# A helical minibinder against a Flavobacterium thioredoxin family protein

A leucine on a surface helix sits in the middle of this binding site, with nonpolar neighbours beside it and polar loops farther out. It belongs to our target, a thioredoxin family protein from Flavobacterium, and the binder is a helical miniprotein of 75 residues. All structures and binding outcomes here are computed, not measured.

Target sequence: MIRLLFIAALFLSTQVSFAQTWERNLEKAFADSKSQRKEILLVFTVRDHCETCDLLEQRVFQSEYFKQEVASRYILFKYDFETDKHSISEQELAARLRMVEKYNKDGFFPYLVLVAPDGRILKSRGSYDGESVASFLKFLK

Starting binder: QNKYQPYIAIKIFADHALESGNKEFIEAVAKYAARVLKKLAPEDYKELEKIKDNEERAKFLLELAEYKLEIARSQ

A model of the two together, with the target as the first chain:
Amino acid sequence: MIRLLFIAALFLSTQVSFAQTWERNLEKAFADSKSQRKEILLVFTVRDHCETCDLLEQRVFQSEYFKQEVASRYILFKYDFETDKHSISEQELAARLRMVEKYNKDGFFPYLVLVAPDGRILKSRGSYDGESVASFLKFLK
Amino acid sequence: QNKYQPYIAIKIFADHALESGNKEFIEAVAKYAARVLKKLAPEDYKELEKIKDNEERAKFLLELAEYKLEIARSQ
């Protein structure tokens, strides 16, 4: 009886959320990219008034396929903006403008960029047309 | 990409730069927006280039972006 409860507790504690980890610090994202020899999937999104950003989050980033196929292959980093709120400091926004100028020059949302550990742009994609996760992620191959 | 996409970033950056009053940030936003509009919306670029003062350029950009995005939301 006690051994069965321990086994059940271990199984419950090992119900691993396969949630992907999104880096919150760009400098750390590049350091991890270099040390792990993984490319960075850099994503530009807007939280409000962007239906395609919402659809991308809901159908791609929250999918089990993305979590299983991407969490182990790439360093994930997201710039998430808001049009109607000033939740981001002036200093942070100025830094983000420099990143937009480098990686998302035309200012598209959503926009995804595959970045080498040395900062080179390898591939990029704008928009999300509601296609399947597998079809959408083909640009990474 | 739809024709309203450039105005999302322009709105965000112009709004924050103007609220900050930071001249260097305001100038950076005006330069960014000018480059983007020259490529993607030449008629708006022509109107922007009539304005020389960076603070007034940022004010114009914010009003322009709000207008364009309001049209996009109404469609």

The leucine is the target's L93. The binder's first helix runs from the target's F108 and F109, past F81 and L93, to H86. Its second helix lies along E90, A94 and L97 and reaches D106. Each step alters the working design, meaning the best one so far, and is judged against it.

## The two ends of the site

Step 1. The predicted consequence of D15N/S74A is stronger binding. On the binder's first helix, D15 packs and hydrogen bonds with the target's H86, whereas N15 only grazes the target's T83 in this model. The binder's K11 also loses a hydrogen bond to the T83 backbone. Position 74, on the fourth helix, has no lasting target contact as either serine or alanine.

These contacts do not explain the gain. Removing a negative charge near the target's acidic E82 and D84 might help, as might alanine's preference for helices, but neither change is tested alone. Both enter the working design.

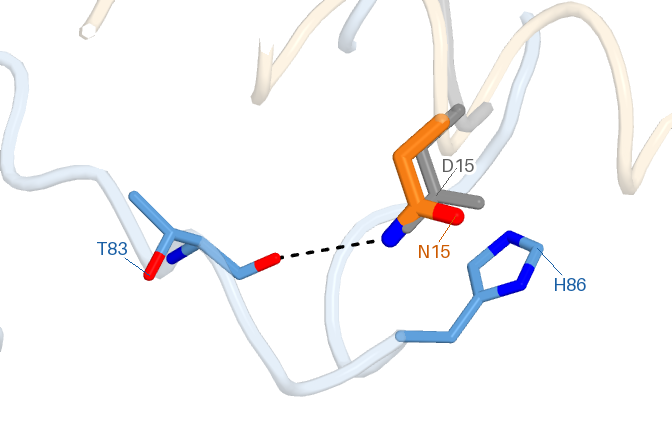
D15N near the target's T83 and H86, with the old side chain in gray, the new one in orange and target residues in blue. Throughout, dashed lines are the polar contacts of just the one model drawn; a bond that most other predictions lack is treated as absent in the text.

Step 2. Q5L/R73N is predicted to weaken binding greatly. The binder's Q5 rests on the target's F108 and hydrogen bonds to the backbone of F109. A leucine side chain cannot make that bond, and L5 lies against H49, C50 and F109 instead. On the fourth helix, N73 gives up the arginine's contact with H49. The binder's I8 and A9 leave F109 for other partners, which suggests that the first helix shifts. The pair is set aside.

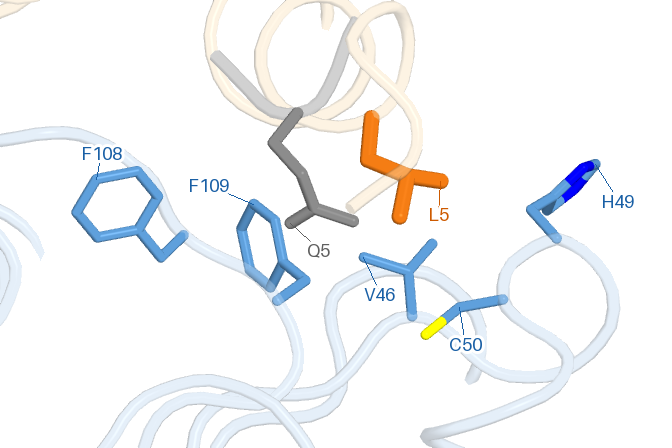
Q5L with the target's V46, H49, C50, F108 and F109.

Step 3. L40F, compared with the working design, is predicted to preserve affinity. On the binder's second helix, phenylalanine meets the same target residues as leucine, D106 and F108, although the neighbouring K39 stops packing against D106. There seems to be room for a larger nonpolar group but no reward for it. L40 stays.

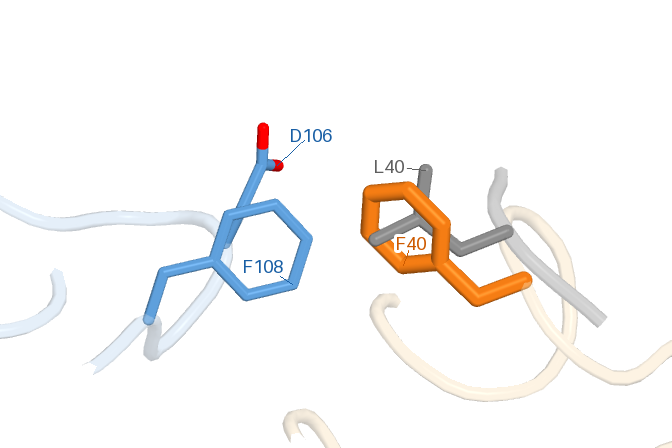
L40F beside the target's D106 and F108.

## The target helix and the phenylalanine loop

Step 4. The modelled consequence of K11P/F25A is much weaker binding. In the working design, the binder's K11 forms a salt bridge with the target's D84, and F25, on the second helix, covers E90, L93, A94 and L97. The variant cannot be placed reliably on the target, so we have no new contacts to read. Proline tends to break a helix and alanine removes most of a large nonpolar surface, so either could be responsible. Neither is kept.

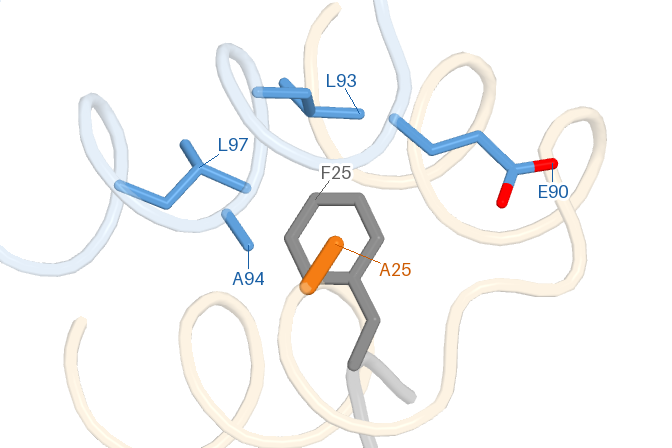
F25A facing the target's E90, L93, A94 and L97.

Step 5. P6R/V29A is expected to weaken binding sharply. Near the start of the binder's first helix, arginine lies on the target's F108, as proline does. On the second helix, both valine and alanine just brush L97. The differences appear elsewhere. Among them, the binder's I8 leaves F109, F13 leaves L93 and K11 loses its salt bridge to D84, while E19 gains one with the target's K85. The changed residues may help to position the helices, though their own contacts cannot tell us. The working design stands.

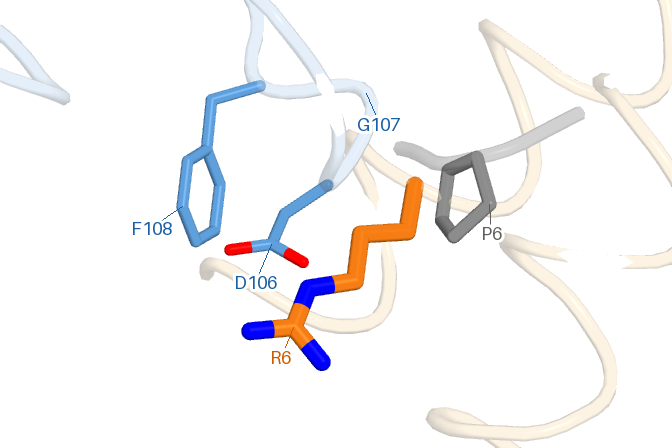
P6R near the target's D106, G107 and F108.

Step 6. Q1N/F13Y, relative to the working design, is predicted to reduce affinity greatly. The binder's terminal Q1 touches the target's F108, and F13, midway along the first helix, nestles among F81, L93, R96, L97 and V100. No dependable complex emerges for the variant. A tyrosine hydroxyl could be hard to accommodate in such a greasy hollow, but Q1N shares the step and may share the cost. Both are dropped.

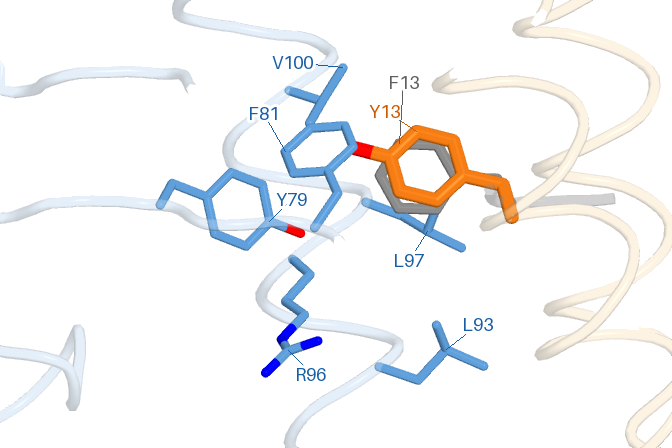
F13Y among the target's Y79, F81, L93, R96, L97 and V100.

## The loop around H86

Step 7. The computed consequence of E19K is essentially unchanged binding. Late in the binder's first helix, E19 packs and hydrogen bonds with the target's H86, while K19 finds no regular partner. A hydrogen bond at the rim may be worth little because water can replace it. E19 is retained.

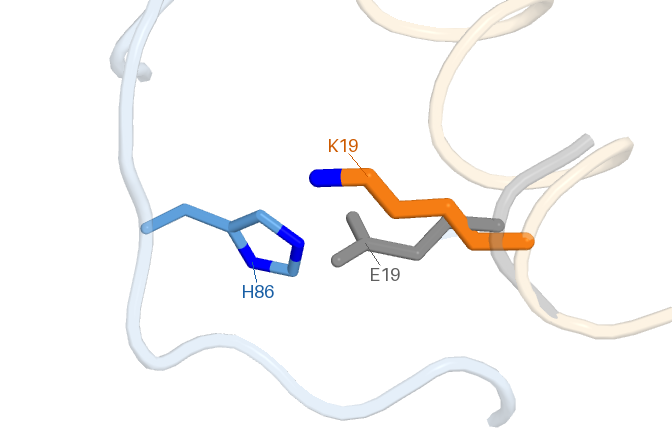
E19K beside the target's H86.

Step 8. H16K is predicted to improve binding. Histidine at this first-helix position lies against the target's H86 and L93 and hydrogen bonds to the backbone of K85. Lysine bonds to the backbone of both H86 and I88 and packs along E90 and L93. Elsewhere, the binder's I12 gains contact with L93, and R73 forms a salt bridge with D84.

Lysine plausibly suits this spot because its hydrocarbon stem can cover the leucine while its charged tip reaches backbone carbonyls in the loop. This is a single change, so the gain belongs to it, and K16 joins the working design.

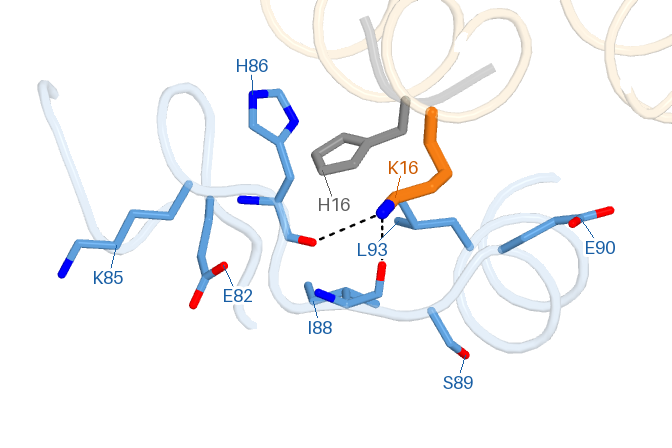
H16K with the target's K85, H86, I88, E90 and L93.

Step 9. I12S/K16Q, compared with the working design, is predicted to lower affinity considerably. The binder's I12 packs against the target's F81, E82, T83 and L93, but the small, polar serine hardly reaches F81 and E82. Q16 touches I88 and L93 without the lysine's backbone hydrogen bonds. The binder's N15, which bonds to H86 in the current working model, loses that bond too. Poorer packing and lost polar anchoring probably both matter, and we cannot separate them. I12 and K16 remain.

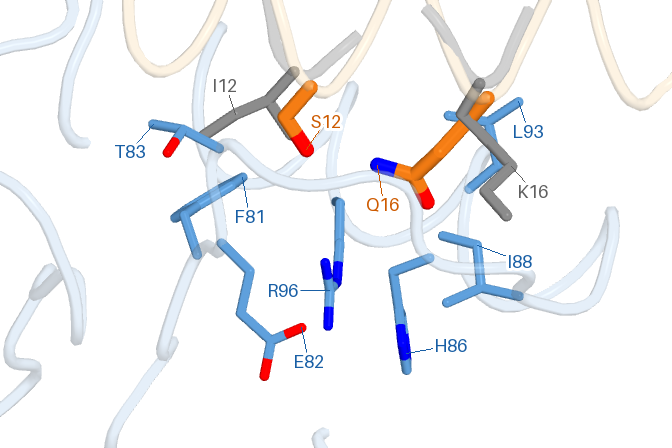
I12S and K16Q with the target's F81, E82, T83, H86, I88 and L93.

## Around D106 and the first helix

Step 10. The predicted consequence of R35E is binding at about the same level. On the binder's second helix, R35 forms a salt bridge with the target's E101, packs against K105 and hydrogen bonds to its backbone. Glutamate keeps none of this. Interactions that look convincing can evidently add little, perhaps because they are exposed to solvent. R35 stays.

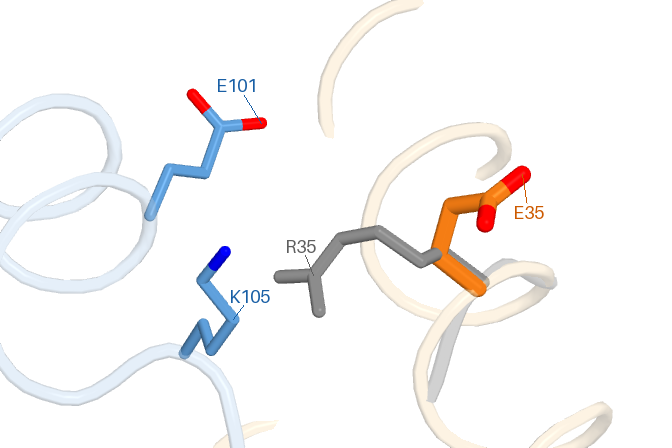
R35E near the target's E101 and K105.

Step 11. I8W/L40K is expected to weaken binding substantially. The binder's I8 sits on the target's F109, whereas the bulkier tryptophan lies against V46 and H49. Lysine at binder position 40 only skims D106 and F108, and Q5 loses F108 as well. The binder appears to loosen its hold on the phenylalanine loop. Step 3 shows that position 40 accepts another nonpolar residue, but it does not tell us whether lysine alone is harmful. Neither change is carried forward.

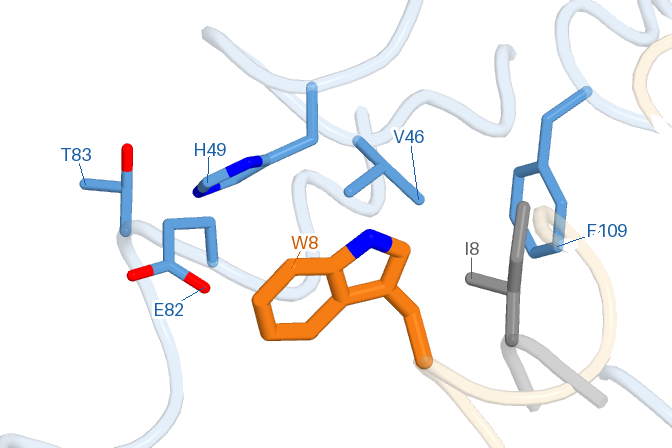
I8W with the target's V46, H49 and F109.

Step 12. P6K/I12Y, set against the working design, is predicted to reduce affinity by a wide margin. The binder's P6 now just grazes the target's D106, and K6 packs on G107 and F108. Y12 keeps F81 and adds a hydrogen bond to R96, but gives up E82, T83 and L93. Meanwhile the binder's Q5 loses F108 and its bond to F109, and I8 moves from F109 to V46. The new contacts seem to come at the price of displacing the first helix, and either change could cause that. We keep P6 and I12.

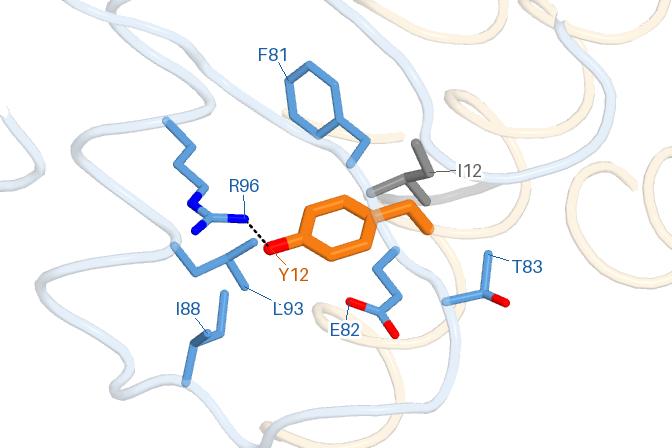
I12Y among the target's F81, E82, T83, L93 and R96.

Step 13. The modelled consequence of K39Y is far weaker binding. On the binder's second helix, K39 packs against the target's D106 and forms a salt bridge with it. The uncharged tyrosine makes no lasting contact, and the binder's Q5, I8 and K11 lose their contacts with F108, F109 and D84, respectively. The charge pair may help seat the whole binder, or the ring may simply fit badly. Unlike position 35, this charged position proves sensitive to a single change. K39 is retained.

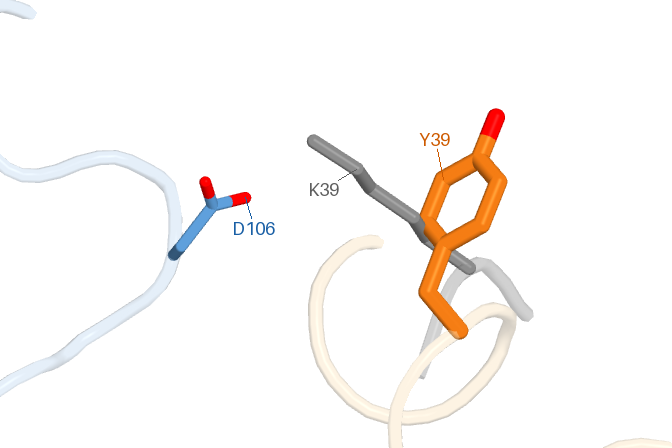
K39Y beside the target's D106.

## The nonpolar centre and its border

Step 14. F25K is predicted to weaken binding severely. Lysine on the binder's second helix still meets the target's E90 and A94, but not L93 and L97, which phenylalanine covers. The binder's I12 also loses L93, and N15 loses its bond to H86. A broad nonpolar ring probably suits these leucines better than a slender, charged chain. This isolates the importance of F25, as step 4 could not, and it stays.

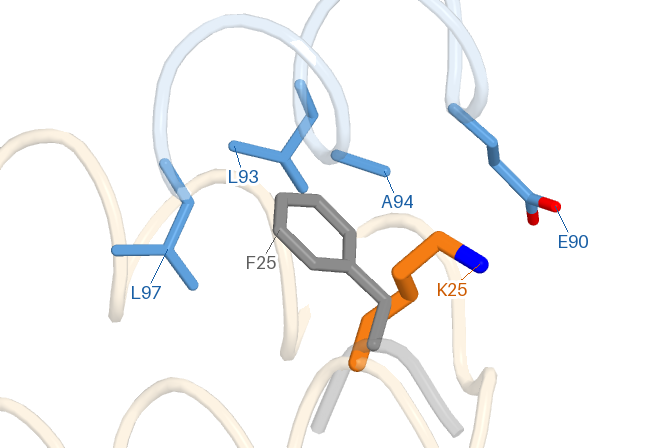
F25K facing the target's E90, L93, A94 and L97.

Step 15. Q5N/F13M, compared with the working design, is predicted to cut affinity sharply, and its position on the target is left uncertain. Asparagine is shorter than the binder's Q5 and may fail to reach the backbone of the target's F109. Methionine is nonpolar, but it lacks the flat, rigid shape that F13 presents to F81, L93, R96, L97 and V100. Either loss is plausible, and neither change is kept.

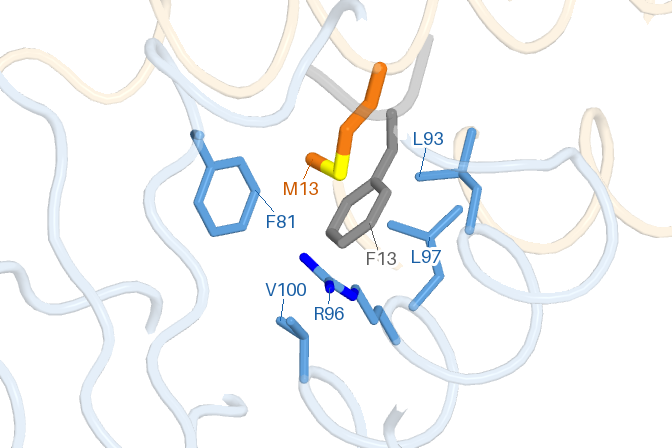
F13M among the target's F81, L93, R96, L97 and V100.

Step 16. The computed consequence of K16I/Y32K is greatly weakened binding, again without a trustworthy arrangement of the complex. An isoleucine side chain cannot supply the hydrogen bonds that the binder's K16 gives the target's H86 and I88. On the second helix, lysine replaces a ring that lies over L97, V100 and E101. Both changes look chemically costly, but their shares are unknown. The working design is unchanged.

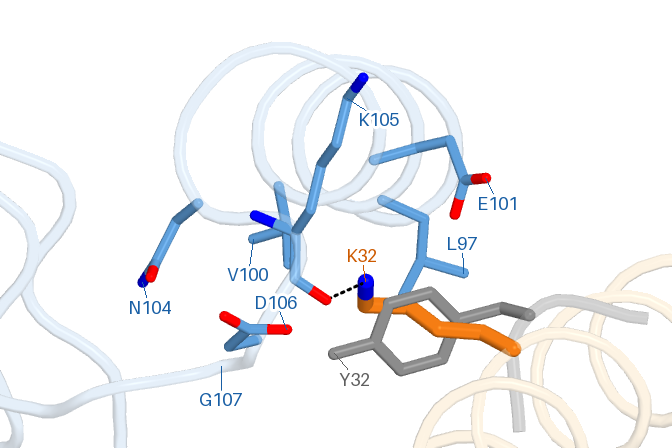
Y32K near the target's L97, V100, E101 and K105.

Step 17. R73H is predicted to have no appreciable effect on binding. From the binder's fourth helix, R73 packs on the target's H49, hydrogen bonds to T83 and forms a salt bridge with D84. Histidine keeps only H49, so those polar contacts appear dispensable. R73 stays.

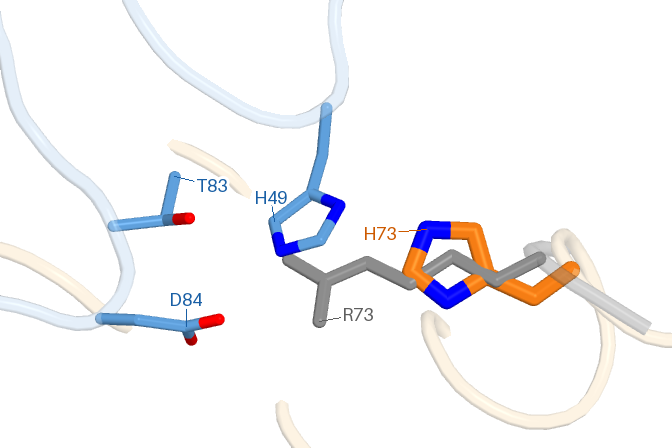
R73H with the target's H49, T83 and D84.

## The whole interface

The best design overall carries D15N/H16K/S74A, from steps 1 and 8. It is predicted to bind far better than the starting design, and its interface is modelled with confidence.

Final binder: QNKYQPYIAIKIFANKALESGNKEFIEAVAKYAARVLKKLAPEDYKELEKIKDNEERAKFLLELAEYKLEIARAQ

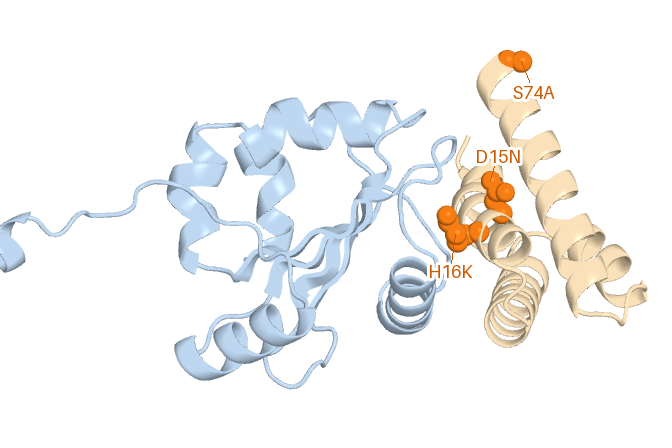
The final complex, with the target in pale blue, the binder in pale orange and the side chains that differ from the start as orange spheres.

## What this target wants

The predictions favor nonpolar cover for the target's F81, L93, L97 and V100. The clearest case is phenylalanine at binder position 25. I12, F13 and Y32 complete that surface, although their evidence comes from paired changes.

Around this centre, the models favor lysine at binder position 16, for the backbone of the target's H86 and I88, and at 39, for D106. They also support keeping the binder's Q5 and I8 against the target's F108 and F109, with leucine or phenylalanine at position 40. N15 and A74 are favored as a pair. Binder positions 19, 35 and 73 each tolerate the loss of polar contacts.

The predictions argue against small or charged replacements for the central nonpolar residues, against trading either lysine for the uncharged residues tried, and against changes that draw the first helix away from the target's F108 and F109, even when new contacts form along the way.